# Mutating a nanobody against a glycine betaine/L-proline ABC transporter ATPase

The target is the glycine betaine/L-proline ABC transporter ATPase subunit from Enterobacteriaceae.

Target sequence, possibly a single domain: MQAGDVTDQQPTITVQRSTPLQEAFATMDDNDMRSVTVVDEDGKPLGFVKRREARGATGRCEEMLHTFKVTGKAEENLRVVLSKLYEHNTVWMPIVDEEGRYSGEISQDYIADYLSSGRTRRRLNP

Starting nanobody, numbered sequentially along the chain: QVQLQESGGGLVQAGGSLRLSCAASGRTIEYLAMGWFRKAPGKEREFVAAISSSSGSTYYADSVKGRFAFSRDNAKNTVYLQMNSLKPEDTAVYYCVASYGNYGRYDREVKYQYWGQGTQVTVSS

The two are predicted to dock like this:
Amino acid sequence: MQAGDVTDQQPTITVQRSTPLQEAFATMDDNDMRSVTVVDEDGKPLGFVKRREARGATGRCEEMLHTFKVTGKAEENLRVVLSKLYEHNTVWMPIVDEEGRYSGEISQDYIADYLSSGRTRRRLNP
Amino acid sequence: QVQLQESGGGLVQAGGSLRLSCAASGRTIEYLAMGWFRKAPGKEREFVAAISSSSGSTYYADSVKGRFAFSRDNAKNTVYLQMNSLKPEDTAVYYCVASYGNYGRYDREVKYQYWGQGTQVTVSS
Repeated sequence: MQAGDVTDQQPTITVQRSTPLQEAFATMDDNDMRSVTVVDEDGKPLGFVKRREARGATGRCEEMLHTFKVTGKAEENLRVVLSKLYEHNTVWMPIVDEEGRYSGEISQDYIADYLSSGRTRRRLNP
Repeated sequence: QVQLQESGGGLVQAGGSLRLSCAASGRTIEYLAMGWFRKAPGKEREFVAAISSSSGSTYYADSVKGRFAFSRDNAKNTVYLQMNSLKPEDTAVYYCVASYGNYGRYDREVKYQYWGQGTQVTVSS
């Protein structure tokens, strides 16, 4: 089972580098998200913005990026993804497709729930 | 929240044309990827068309390429699906959909957070 098999069943919510931080906040607020991935014009992940820091902020998302600790690939086996989470001391990571585009994100809890209950619709929570 | 309202459906003879509209409220469509899905009786809902939020690039299901044109009017917060050379198999309820920044998987329903109520298109022989 590959990471892409999981992320293909998830909503994909991102903002662009030029998106105003106020709009990024609204996006996170509308979807009850703590953070949102920021992508470039080709959909490739640049980093993420946190909801708390975007509240009331001015400027564009690219001005307030946090970097990912690690990135997974859609073709990687879930065991490789779990190993990466452990090795980088993080509970979640973004997944990219073969073109490097953001496909979703995976956490330890999401993988466990997916495998134990079959397909579960769930909002990812970094 | 984003609210989507479709209009422009109706009855048309094969070979004819219709233009569907989808008016958005709650948020500007400027930062949204938008699309159309359709549901015919006895069939699963299927992807029709999408437009990217960033580039304005359009994507079409093979069954509608060359016949349908998707466009966006940011000033009216509305998108349009121009449907030409309509066929009986185009008969369906058409749903407007929206997503924040969906890339690469425009044909997957789960990638769209907002859905309209649908508008009926009926193409007679």

All structures and binding changes here are predictions of a computational model, not measurements.

## Y103→F

Replacing Y103 in the nanobody's CDR3 with phenylalanine is predicted to improve binding. The tyrosine lies against target V39 and G43, whereas the phenylalanine rests on target T12. Nearby, binder G101 and N102 gain backbone hydrogen bonds to target T14, and binder G104 pairs with the backbone of target Y102. Removing the hydroxyl seems to let the ring relocate and the loop settle against the target. This mutant becomes the baseline.

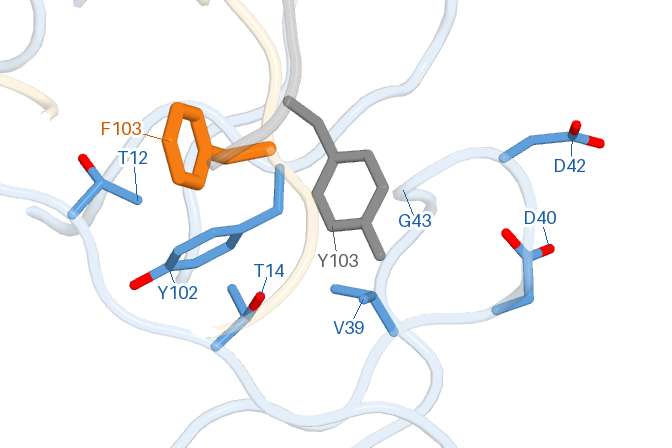
Y103→F, with the old side chain in gray, the new one in orange, and target residues including T12, T14, V39 and G43 in blue. The close-ups each come from a single predicted structure, whose polar contacts are dashed; the text goes by what most predictions agree on, which may be fewer bonds.

## Y100→T

Predicted affinity decreases with Y100→T in CDR3. The tyrosine touches target I13 and T27 and pairs with the backbone of target T14, but threonine keeps only the T27 contact. The pose shifts, and binder G101 and N102 also lose their bonds to T14. A short, branched side chain probably cannot brace the loop as the ring does, so Y100 stays.

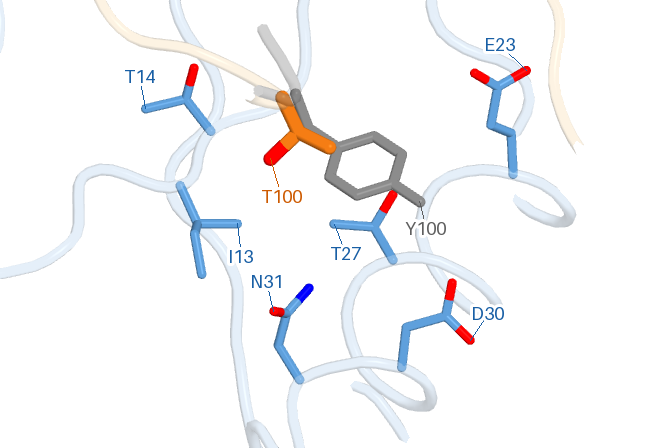
Y100→T beside target I13, T14 and T27.

## G104→D and K111→L

Together, the CDR3 mutations G104→D and K111→L are strongly disfavored by the calculation. In the baseline, binder G104 bonds with the backbone of target Y102, while binder K111 hydrogen-bonds to target T12 and the backbone of target T7, Q10 and S103.

The mutant cannot be placed reliably, so its contacts are unknown. Leucine has no amino group to make lysine's bonds, which is a plausible cost, but the aspartate may also contribute. Neither mutation is kept.

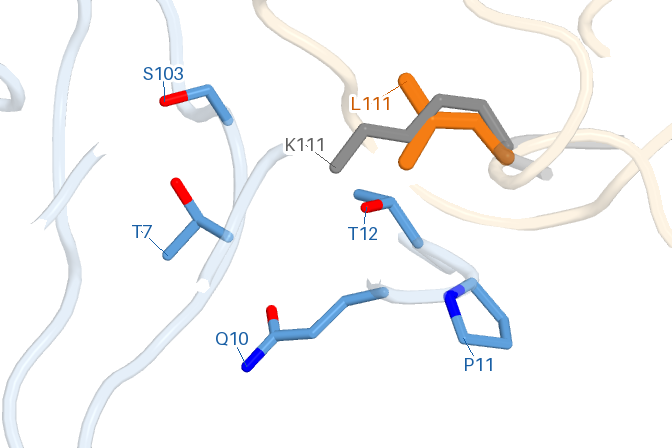
K111→L, overlaid on the earlier design's pose, with target T7, Q10, T12 and S103.

## N102→D

The predicted effect of N102→D in CDR3 is positive. Both residues make a backbone hydrogen bond to target T14, so the local contacts do not explain the gain. Elsewhere, binder S54 in CDR2 picks up a hydrogen bond to the backbone of target E41, which may help. D102 joins the baseline.

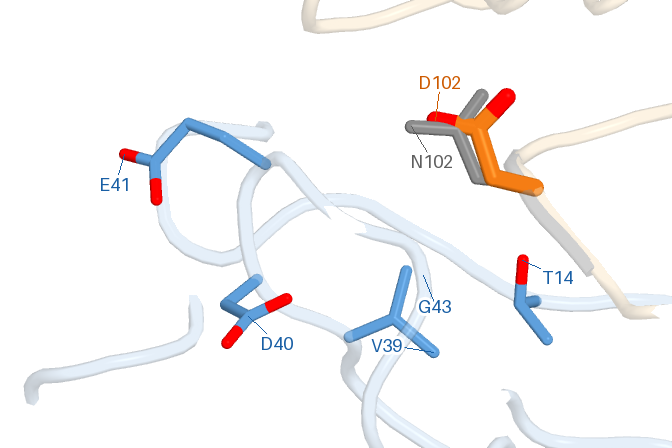
N102→D near target T14, V39, D40 and E41.

## G101→D

G101→D in CDR3 is computed to be unfavorable. The glycine's backbone pairing with target T14 gives way to an aspartate contact with target T12. The nanobody shifts, and its E30, S53 and S54 lose contacts with target Q16. There may be no room for a side chain where the backbones approach so closely. The baseline keeps G101.

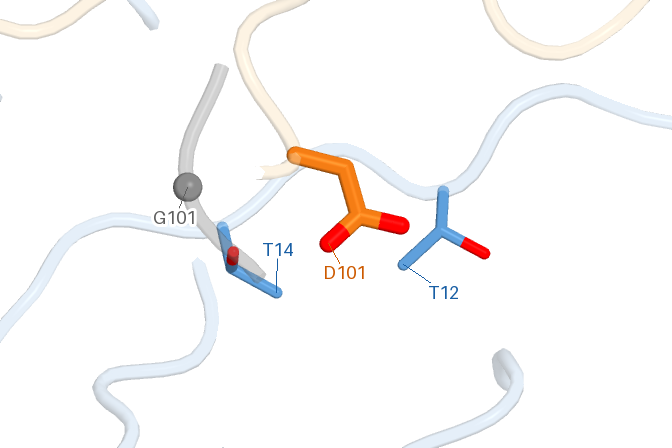
G101→D with target T12 and T14.

## F103→Y

Restoring tyrosine through F103→Y is predicted to impair binding severely. The ring leaves target T12 for target V39, D42 and G43, and hydrogen-bonds to the backbone of target E41. The pose moves too, costing binder E30 and S54 their contacts with target Q16, and S54 its own bond to E41. A new hydrogen bond apparently cannot repay the rearrangement that comes with it. F103 is retained.

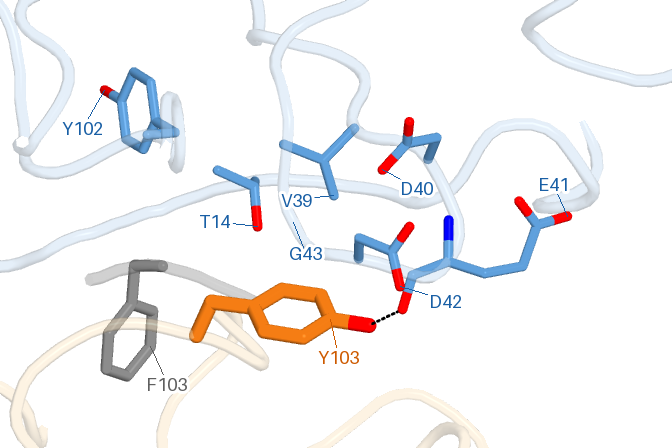
F103→Y beside target V39, E41, D42 and G43.

## Y31→W and G104→A

Predicted affinity increases when Y31→W in CDR1 is combined with G104→A in CDR3. Binder Y31 touches target P20 and E23, and the broader tryptophan extends that coverage to target Q16, S18 and T19. The alanine preserves the backbone bond with target Y102 and adds contact with target D97 and S103.

Both mutations plausibly bury more surface, though this mutant alone cannot divide the credit. Both enter the baseline.

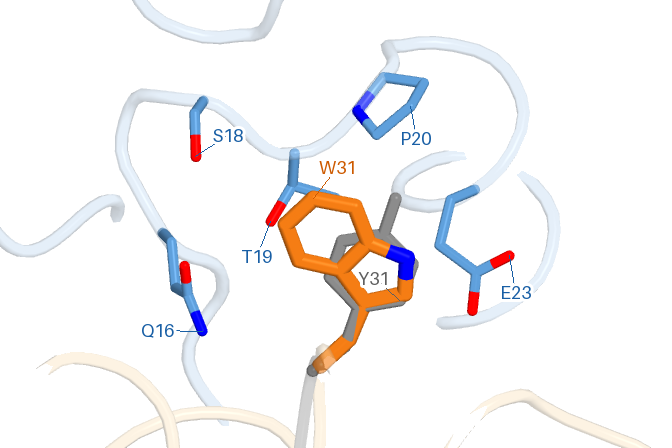
Y31→W with target Q16, S18, T19, P20 and E23.

## V110→P

The calculation disfavors V110→P in CDR3. Valine lies along target Q9, Q10 and P11, while proline reaches only Q9. The neighboring binder K111 also loses its bond to the backbone of target Q10. Proline's constrained ring may keep the loop from following this stretch of the target, and V110 remains.

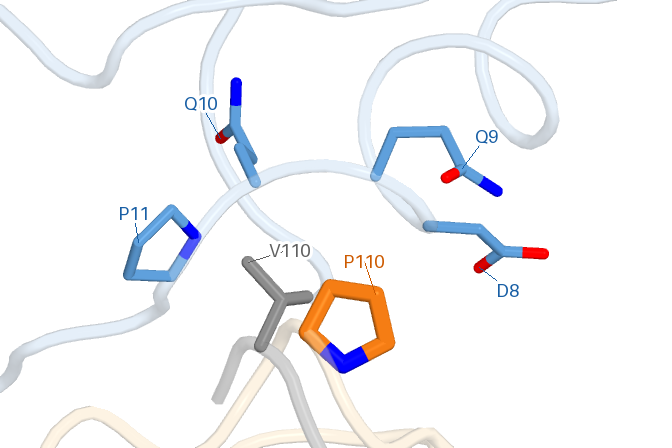
V110→P alongside target D8, Q9, Q10 and P11.

## Q113→K

With Q113→K in CDR3, predicted affinity decreases sharply. Glutamine sits against target I13, and lysine gives that up to touch and hydrogen-bond with target N31. Uncovering the hydrophobic I13 or adding a positive charge here could be costly, although the contacts alone do not account for so large a drop. The mutation is discarded.

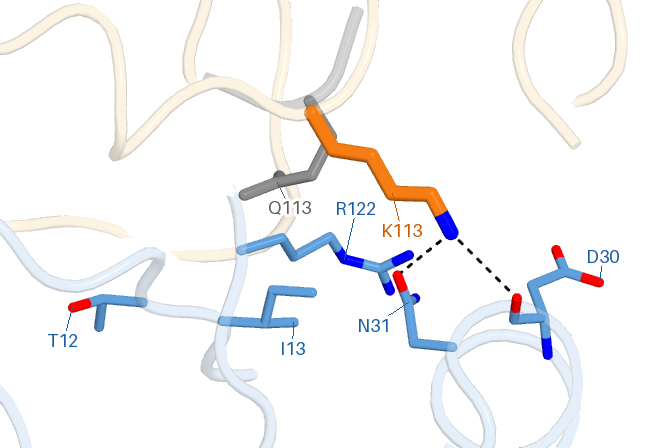
Q113→K near target I13, D30, N31 and R122.

## S99→G

S99→G, near the start of CDR3, is computed to be favorable. Serine only grazes target T12, and glycine makes no lasting contact with the target, so direct interactions offer no explanation. One possibility is that glycine's wider range of backbone angles eases the loop into its bound shape. G99 is carried forward.

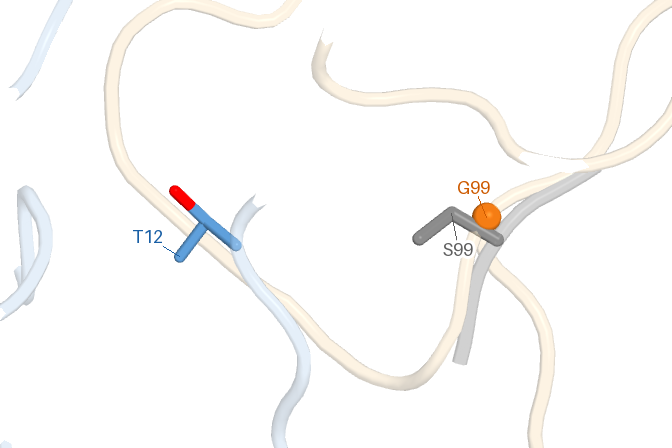
S99→G with target T12.

## S54→K

Predicted affinity is essentially unchanged by S54→K in CDR2. Lysine still touches target Q16 and leans on target E41, but lacks serine's bond to the E41 backbone. Binder D102 gains a hydrogen bond to target Q16, while binder E30 and S53 lose their backbone bonds to it. The gains and losses appear to cancel, and the baseline keeps S54.

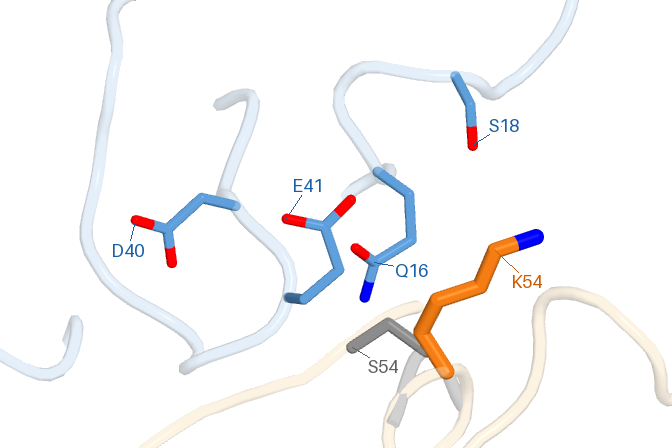
S54→K near target Q16, S18, D40 and E41.

## A104→G

Reverting to glycine with A104→G has a negative predicted effect. The contacts with target D97 and S103 disappear, and the backbone bond with target Y102 dwindles to a glancing touch. Binder E30 also loses its bond to target Q16. Because binder W31 is still present, this comparison shows that alanine makes its own contribution in the model. A104 stays.

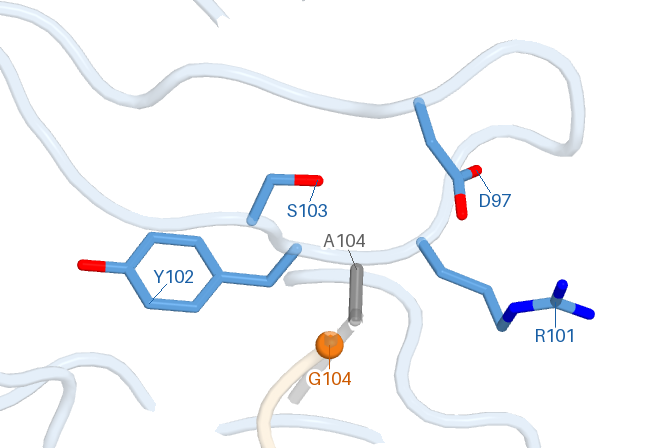
A104→G with target D97, Y102 and S103.

## A104→W

A104→W is computed to be highly unfavorable. Tryptophan touches target D97 and R101 but gives up alanine's contact with target S103 and its backbone bond with target Y102. Farther away, binder E30, S53 and S54 lose hydrogen bonds to target Q16 or E41. Taken with the glycine result, this suggests a space that suits a methyl group but not a bulky ring. The baseline is unchanged.

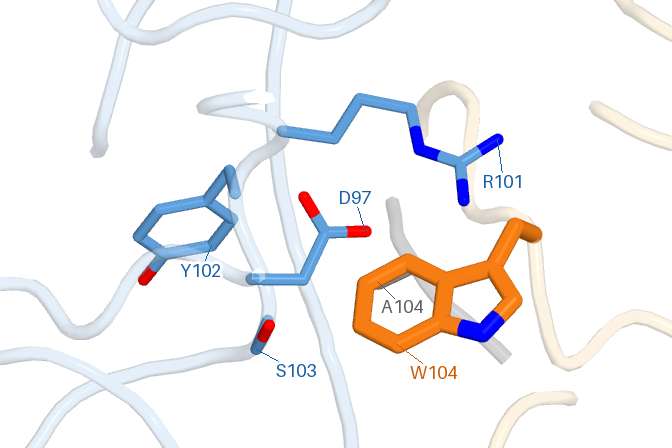
A104→W with target D97, R101, Y102 and S103.

## G101→L

The predicted effect of G101→L is strongly negative. Like aspartate, leucine meets target T12 and loses glycine's backbone pairing with target T14. Hydrogen bonds from binder E30 and S53 to target Q16, and from binder S54 to target E41, go as well. Since charged and hydrophobic replacements are both disfavored, the likely problem is having a side chain here at all. G101 is kept.

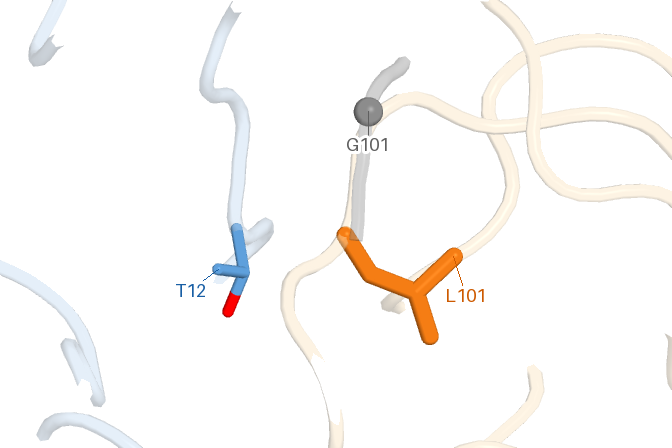
G101→L near target T12, with the old binder overlaid on the new pose.

## R108→N

R108→N in CDR3 is predicted to impair binding. Either residue can hydrogen-bond to the backbone of target D8, but the surroundings loosen. Binder R105 no longer rests against target D8, binder V110 parts from target Q9, and binder E30 loses its bond to target Q16. Arginine's reach and positive charge may better suit the region around the acidic D8, and R108 remains.

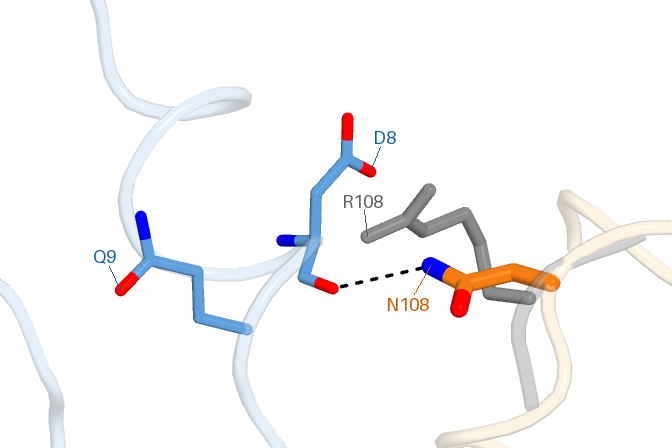
R108→N beside target D8 and Q9.

## The resulting nanobody

The best design carries Y31→W, S99→G, N102→D, Y103→F and G104→A. It is predicted to bind far better than the starting nanobody, and its interface is modelled with confidence.

Final sequence: QVQLQESGGGLVQAGGSLRLSCAASGRTIEWLAMGWFRKAPGKEREFVAAISSSSGSTYYADSVKGRFAFSRDNAKNTVYLQMNSLKPEDTAVYYCVAGYGDFARYDREVKYQYWGQGTQVTVSS

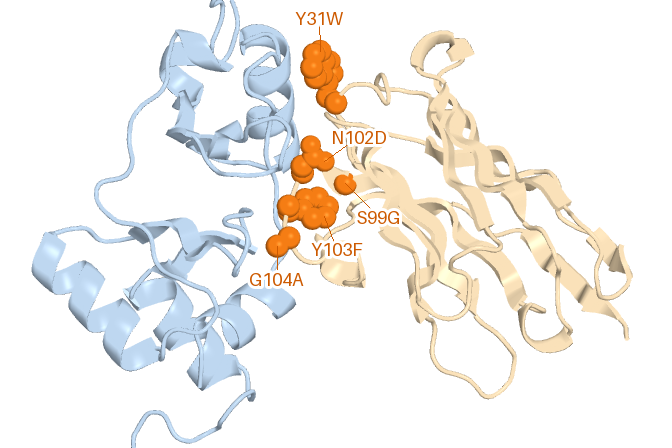
The whole final complex, with the target in pale blue, the binder in pale orange and the side chains that differ from the start as orange spheres.

## What this target wants from a binder

The predictions favor a CDR3 whose backbone lies close against target T14 and Y102. On the binder, that goes with a large ring at Y100, glycine at 101, phenylalanine at 103 and a small methyl group at A104. Glycine at 99 and aspartate at 102 are also preferred, for less evident reasons.

Along target T7 to I13, the favored design places binder R105 in a salt bridge with target D8, supported by the long, positive R108. Binder V110 supplies nonpolar contact, K111 donates hydrogen bonds to the target backbone, and the neutral Q113 covers target I13.

Outside CDR3, binder R27 forms salt bridges with target E23 and D30, and binder W31 spreads over the patch around target P20, though neither is tested alone. Binder E30, S53 and S54 gather around target Q16, with lysine tolerated at 54.

The calculation argues against aspartate or leucine at binder position 101, tyrosine at 103, glycine or tryptophan at 104, shorter side chains at 100 and 108, proline at 110 and lysine at 113. It also disfavors D104 combined with L111. Overall, it prefers mutations that preserve or extend the backbone hydrogen bonds to those that trade them for new side-chain contacts.